A nanobody against a bacterial DUF2442 protein

The target was a bacterial protein containing a DUF2442 domain, and the binder was a 114-residue nanobody.

Target sequence: MTSLAHSETADARVKSVSIDHERLVVELRDGRAIAAPIVWYPRLSKATPEQRANWEISGAGYGIHWPDVDEDLSTEGLLRGAPAPGWNR

Starting nanobody: DVQLQESGGGLVQAGGSLRLSCAASGSIDNLQVMGWWRQAPGKEREFVARITKSGKIRLADSVKGRFTISIDSAENTLALQMNRLKPEDTAVYYCFAATQRRYWGQGTQVTVSS

Backbone model:
């Protein structure tokens, strides 16, 4: 398996996702990584481990969809540090 | 950590069948999802199929009706039955398994000749 060199230009498509009961970590194809507390996303925070692990890439690589809890996140939103709408709990 | 070993790849004529297997070992108590991705030469890796711990299945549209995914719980082995194979199915097939993150196997080559 050959690793790709980092891009010299931004590429905010999802490369990998790690998610547990405390944290969501998203790696982008350009090498940036964004970590956010899972409590920012109540549907993910209340989900089971199976529901959290059962994600898929959406939005032509710019989104992540969790079908079991009907949650959608964008890499644009993650980069802005935007929690789920209505976060303040 | 999770280790994955694929097997069952090979050369087959169009219209034929192959069965891929993926054995998972290591820290497997917390596995939530297993599945398959594939990568054809010069193309990006693409999703093929997955099955969750509770048995929920998703197949890519391009393989629906032709491929079946299952787990043999007695052997803790993921299987992909591939029927009515087409030259377009030619690729390296990678098993994955997910806990909080995804782990990948080394891949097994499937070649479908016309």
């Amino acid at each position: 398996m050959t690793s790709l060199a980092h891009s010299e230009t931004a590429d905010a498509r999802v490369k990998s996702v790690s998610i547990d009961h405390e944290r969501l970590v998203v790696e982008l194809r350009d090498g940036r990584a964004i970590a956010a507390p899972i409590v920012w996303y109540p549907r993910l925070s209340k989900a089971t481990p199976e529901q959290r692990a059962n994600w898929e890439i959406s939005g032509a690589g710019y989104g992540i969809h969790w079908p079991d809890v009907d949650e959608d996140l964008s890499t644009e939103g993650l980069l802005r540090g935007a929690p789920a709408p209505g976060w303040n709990r | 950590d999770v280790q994955l070993q694929e097997s069952g790849g090979g050369l087959v004529q169009a219209g034929g069948s192959l069965r891929l297997s993926c054995a998972a070992s290591g820290s497997i108590d917390n596995l939530q999802v297993m599945g398959w991705w594939r990568q054809a030469p010069g193309k990006e890796r693409e999703f093929v199929a997955r099955i969750t711990k509770s048995g929920k299945i998703r197949l890519a549209d391009s393989v629906k009706g032709r491929f079946t995914i299952s787990i043999d719980s007695a052997e803790n082995t993921l299987a992909l039955q591939m029927n009515r194979l087409k030259p377009e199915d030619t690729a390296v097939y990678y098993c994955f398994a997910a806990t909080q993150r995804r782990y990948w196997g080394q891949g097994t080559q499937v070649t479908v000749s016309s």

The site comprised a helical patch (Pro49, Glu50, Ala53), the adjoining loop (Asn54, Trp55), strand residues Val17 to Asp20 and Glu56, and loop residues including Arg29 and Asp68. Numbering runs sequentially along each chain and follows no antibody scheme.

All structures and binding effects were model predictions, and experiments might show otherwise. Each variant was built on and compared with the baseline, the best design up to that point.

1. K53Y, in CDR2, was predicted to reduce binding greatly. The binder's Lys53 had only grazed target Glu50, yet the tyrosine variant could not be placed reliably. A positive charge near that carboxylate may have helped, but so light a contact did not explain the size of the loss.

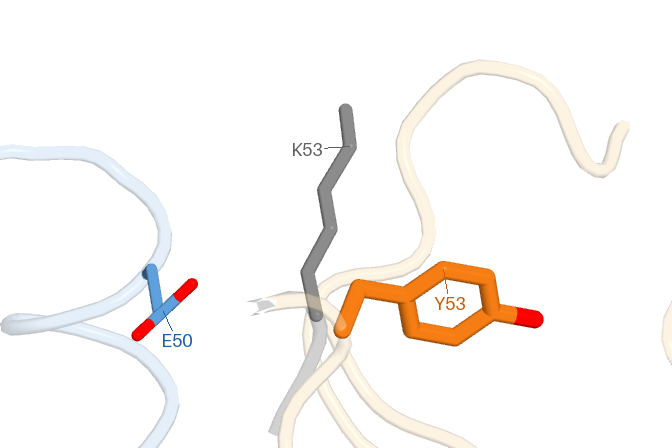
K53Y overlaid on the baseline pose near target Glu50, with the old side chain gray, the new one orange and the target's residues blue. Only one of the repeated predictions is pictured each time, with dashes for its possible hydrogen bonds; the text goes by what most predictions agree on, which may be fewer bonds.

2. Predicted affinity after R102K, in CDR3, was sharply reduced. The binder's Arg102 had lain against target Trp55 and hydrogen-bonded to its backbone. Lysine kept the charge but gave no dependable binding mode, suggesting that the flat guanidinium group and its hydrogen-bond donors mattered.

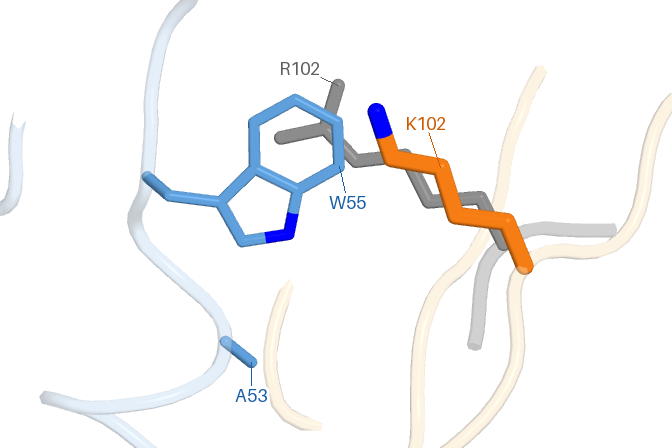
R102K overlaid on the baseline pose beside target Ala53 and Trp55.

3. When Q32Y, V33S and R102Q were applied, contact with the target was expected to weaken severely. In the binder's CDR1, Gln32 had covered target Pro49, Glu50 and Ala53 and bonded to the Glu50 backbone, while Val33 had touched target Ala53 and Asn54. The arginine at target Trp55 was replaced as well, so the loss of a defined complex could not be assigned to one mutation.

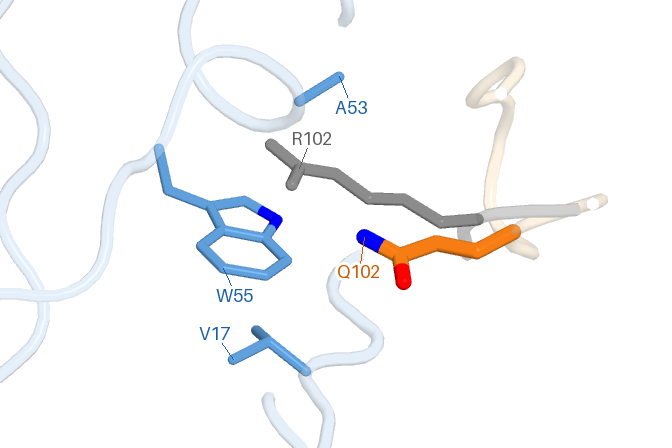
R102Q overlaid on the baseline pose with target Val17, Ala53 and Trp55.

4. Together, R50K, T52A and S54R lowered the computed affinity steeply. The binder's Arg50 had hydrogen-bonded to target Asn54, and its Thr52 and Ser54 to target Glu50. No reliable arrangement emerged, perhaps because two small hydroxyl donors suited to a carboxylate were removed at once, though the effects were not separated.

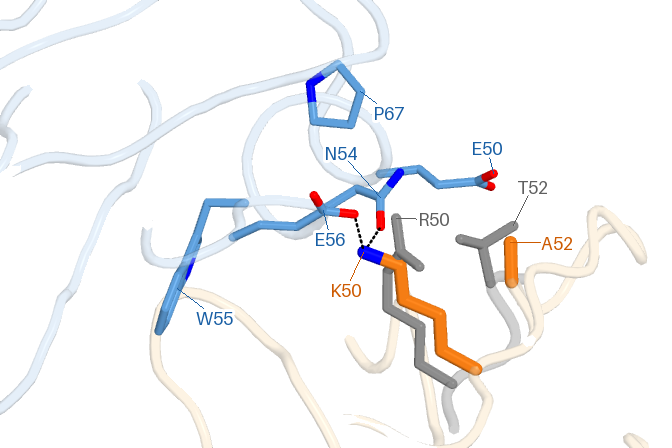
R50K and T52A with target Glu50, Asn54 and Glu56.

5. Versus the baseline, the R101Q variant was predicted to bind about equally well. The binder's Arg101, in CDR3, had brushed target Val17 and Ser18, and glutamine rested against Ser18. The charge appeared dispensable, but the closer contact brought no clear gain, and the mutation was not kept.

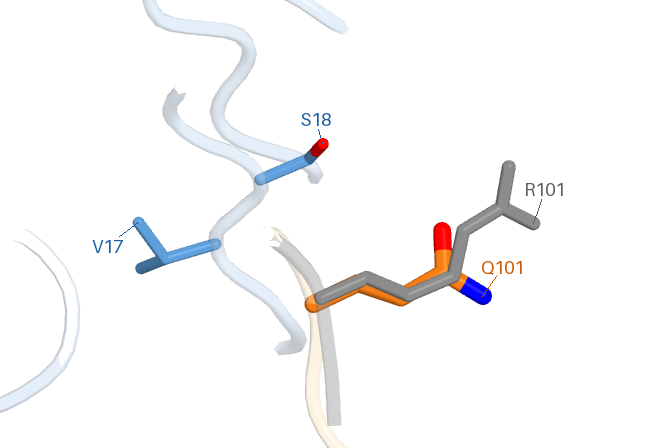
R101Q beside target Val17 and Ser18.

6. With Q100K, modelled binding went far down. The binder's Gln100, in CDR3, had formed a main-chain hydrogen bond with the backbone of target Ile19. Lysine could in principle make the same bond, so the failure to find a convincing pose may have reflected its charge or length.

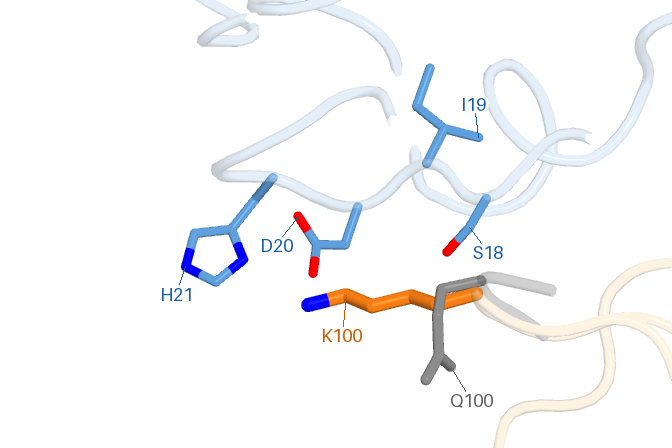
Q100K overlaid on the baseline pose along target Ser18, Ile19 and Asp20.

7. R102Q alone was predicted to reduce binding greatly. Glutamine could still donate hydrogen bonds, but lacked the reach and charged plane that arginine had presented to target Trp55. This mutation was enough to leave the complex undefined without the CDR1 changes of variant 3.

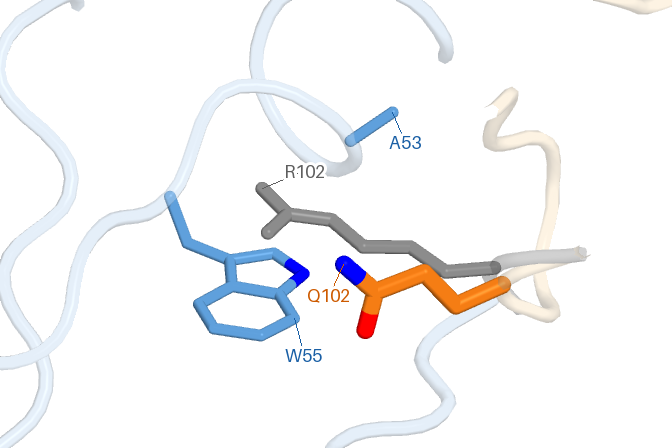
R102Q overlaid on the baseline pose near target Ala53 and Trp55.

8. Computed affinity after L31F, A98G and Q100A was improved, and all three were carried into a new baseline. The binder's Ala100 kept the backbone bond to target Ile19, which therefore did not require the glutamine side chain. Binder positions 31 (CDR1) and 98 (CDR3) made no lasting target contact before or after. Elsewhere, the binder's Arg102 gained a hydrogen bond to the backbone of target Ala53, while its Val33 lost touch with target Asn54. CDR3 may have settled more favorably, but no single mutation could be credited.

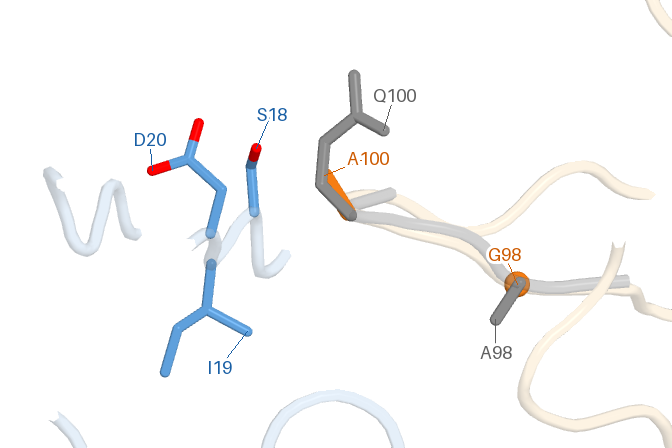
Q100A and A98G with target Ser18, Ile19 and Asp20.

9. With T99F, R101L and R102V applied to CDR3, association was expected to weaken drastically. The binder's Thr99 had skimmed target Ala53, its Arg101 had now rested on target Ser18, and its Arg102 had bonded to the target backbone at Ala53 and Trp55. The hydrophobic side chains could donate no such bonds, a plausible reason why the variant found no settled position.

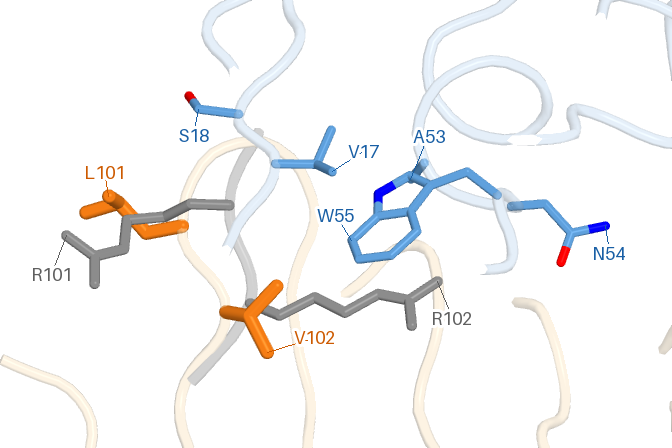
R102V and R101L overlaid on the baseline pose with target Ser18, Ala53 and Trp55.

10. T52H, in CDR2, lowered predicted affinity by a wide margin. The binder's Thr52 had fitted against target Glu50 and Asn54 while hydrogen-bonding to the former. Histidine gave no trustworthy pose, possibly because its ring was too large for that space.

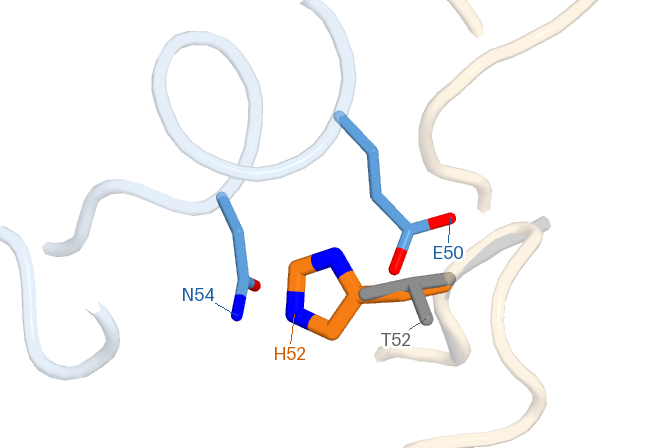
T52H overlaid on the baseline pose beside target Glu50 and Asn54.

11. Versus the baseline, the variant with Q32V, K56N and R102I was modelled as much the weaker binder. It replaced the binder's Gln32 on the target helix, its Lys56 paired with target Asp68, and its Arg102 at target Trp55. The placement became uncertain, and with all three CDRs altered, the blame could not be divided.

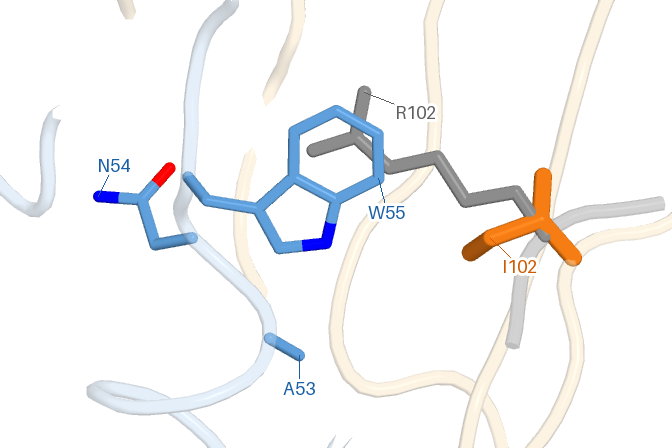
R102I overlaid on the baseline pose with target Ala53, Asn54 and Trp55.

12. With K56N alone, predicted binding fell steeply. The shorter, neutral asparagine could not reproduce the salt bridge from the binder's Lys56 to target Asp68, and no clear binding mode remained. This suggested that the CDR2 ion pair was an important anchor.

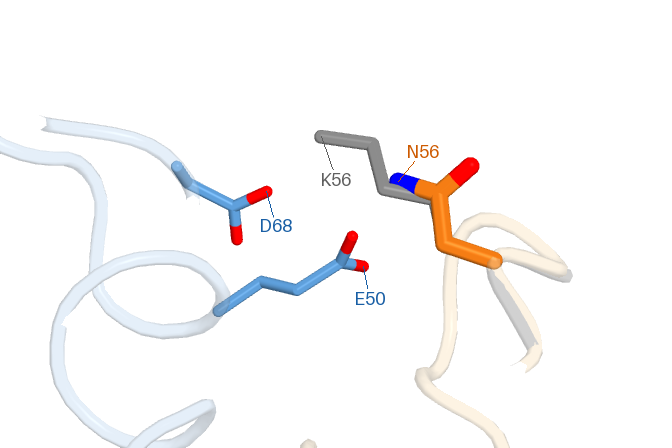
K56N overlaid on the baseline pose near target Glu50 and Asp68.

13. The combined effect of S54D, R58K and A100S was to reduce computed binding greatly. The binder's Ser54 had bonded to target Glu50 through both backbone and side chain, its Arg58 had paired with target Glu56, and its Ala100 had bonded to the backbone of target Ile19. Repulsion between the new aspartate and target Glu50 could explain the poorly defined complex, but S54D was not tested alone.

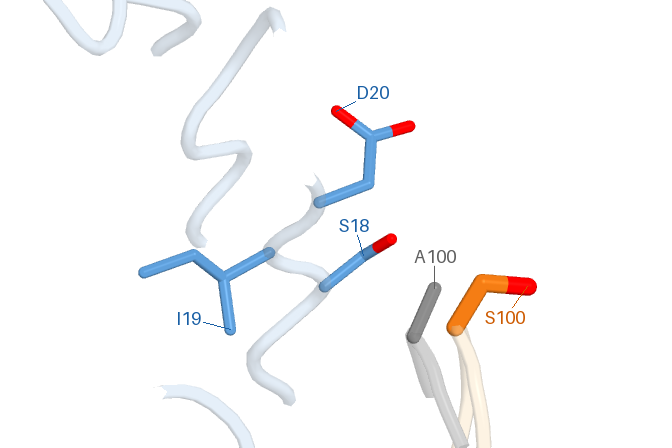
A100S overlaid on the baseline pose along target Ser18, Ile19 and Asp20.

14. Expected affinity after V33A, T52N and T99M was much reduced. At target Ala53, the binder's Val33 had been in contact and its Thr99 scarcely so, while its Thr52 had bonded to target Glu50. Altered packing or hydrogen-bond geometry may have been responsible, but there was no reliable structure to distinguish them.

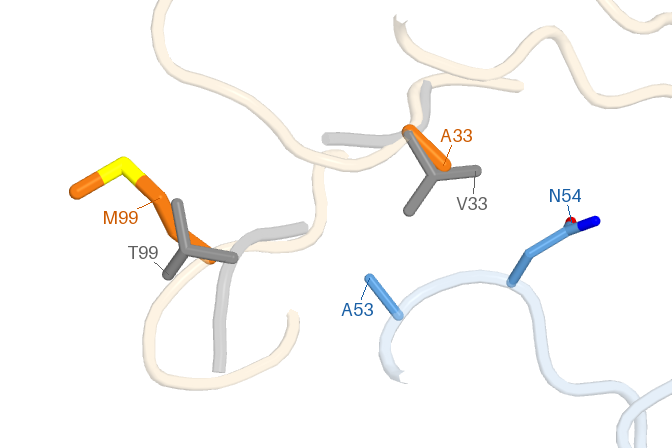
T99M and V33A overlaid on the baseline pose beside target Ala53 and Asn54.

15. When V33M was applied to CDR1, binding was predicted to weaken greatly. Methionine reached both Ala53 and Asn54 of the target, whereas valine had touched only Ala53. However, the binder's Arg50 lost the salt bridge it made with target Glu56 in the baseline, and its Thr52 no longer lay against target Asn54. The longer side chain seemingly gained one contact by disturbing more valuable ones.

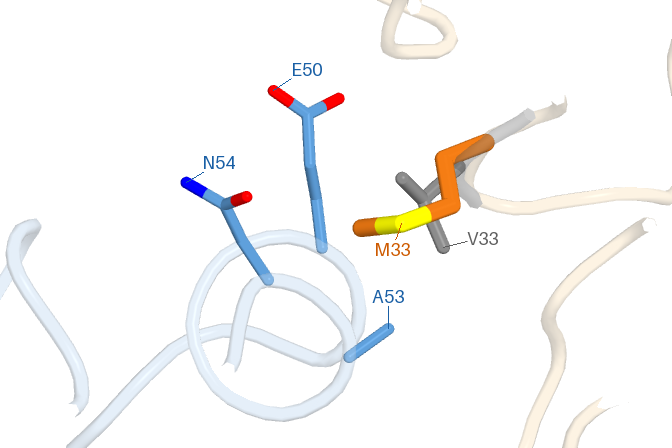
V33M with target Glu50, Ala53 and Asn54.

16. Together, R50Y, K53L and R102S lowered modelled affinity severely. The binder's Arg50 had engaged target Asn54 and Glu56, its Lys53 had sat near target Glu50, and its Arg102 had held target Ala53 and Trp55. Removing three positive charges opposite a partly acidic site probably contributed to the absence of a credible pose.

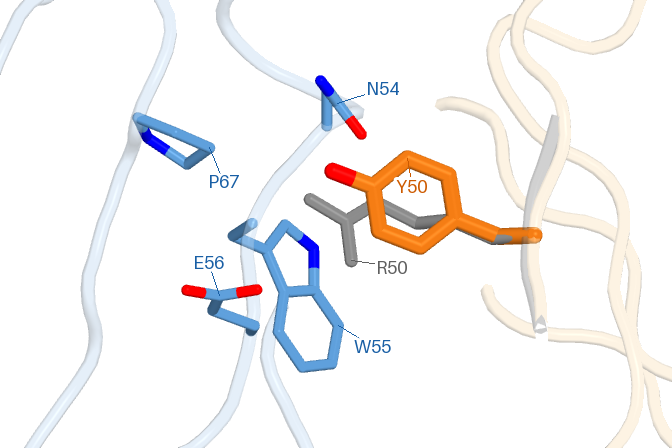
R50Y overlaid on the baseline pose with target Asn54, Trp55 and Glu56.

17. Versus the baseline, the R58H variant was predicted to be the stronger binder, and it was kept. In CDR2, the binder's Arg58 had formed a salt bridge with target Glu56. Histidine instead hydrogen-bonded to target Asn54 and lay against target Pro67. The compact polar ring apparently suited this spot, and the lost ion pair may have cost little because the binder's Arg50 still paired with target Glu56.

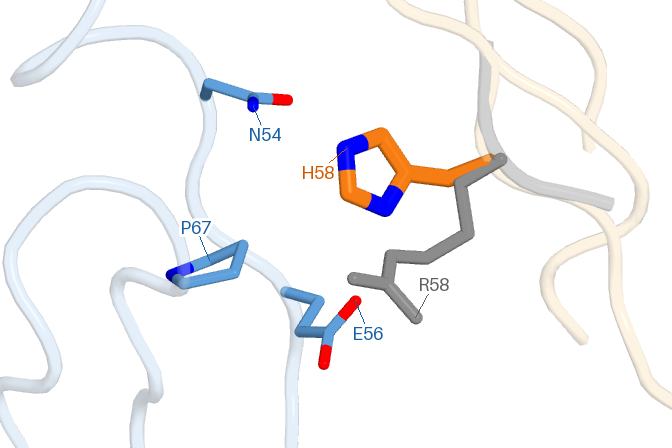
R58H with target Asn54, Glu56 and Pro67.

The best design was variant 17, carrying L31F, R58H, A98G and Q100A. It was predicted to bind far better than the starting nanobody.

Final sequence: DVQLQESGGGLVQAGGSLRLSCAASGSIDNFQVMGWWRQAPGKEREFVARITKSGKIHLADSVKGRFTISIDSAENTLALQMNRLKPEDTAVYYCFAGTARRYWGQGTQVTVSS

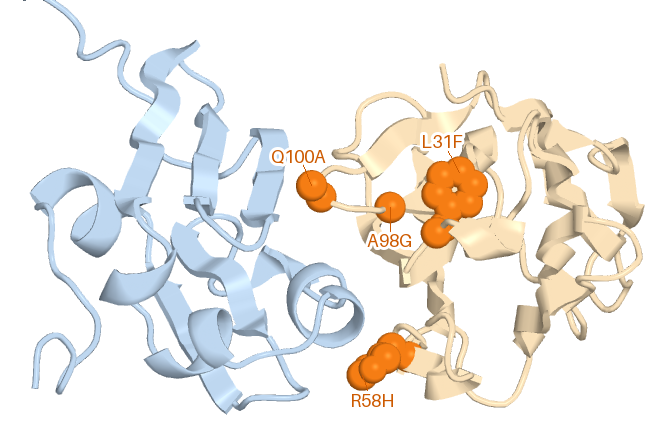
The final complex, with the target pale blue, the binder pale orange and side chains that differ from the start as orange spheres.

Against this target, the predictions favored a binder with arginine at 102, lying on target Trp55 and bonding to the nearby backbone, and lysine at 56, paired with target Asp68. They also favored retaining the binder's small hydroxyl residues Thr52 and Ser54 at target Glu50, its Arg50 at target Asn54 and Glu56, and its Gln32 and compact Val33 on the target helix, although positions 32, 50 and 54 were changed only in combinations. Histidine was preferred to arginine at binder position 58. At 100, alanine, introduced alongside Phe31 and Gly98, sufficed for the backbone bond to target Ile19. The binder's framework Glu44 finally paired with target Arg13 and Arg29 but was never varied.

The predictions disfavored every variant that replaced the binder's Arg102, even with lysine, as well as larger side chains at 33 and 52, tyrosine at 53, asparagine at 56 and lysine at 100. Neither conserving a charge nor adding a contact ensured that predicted binding would survive.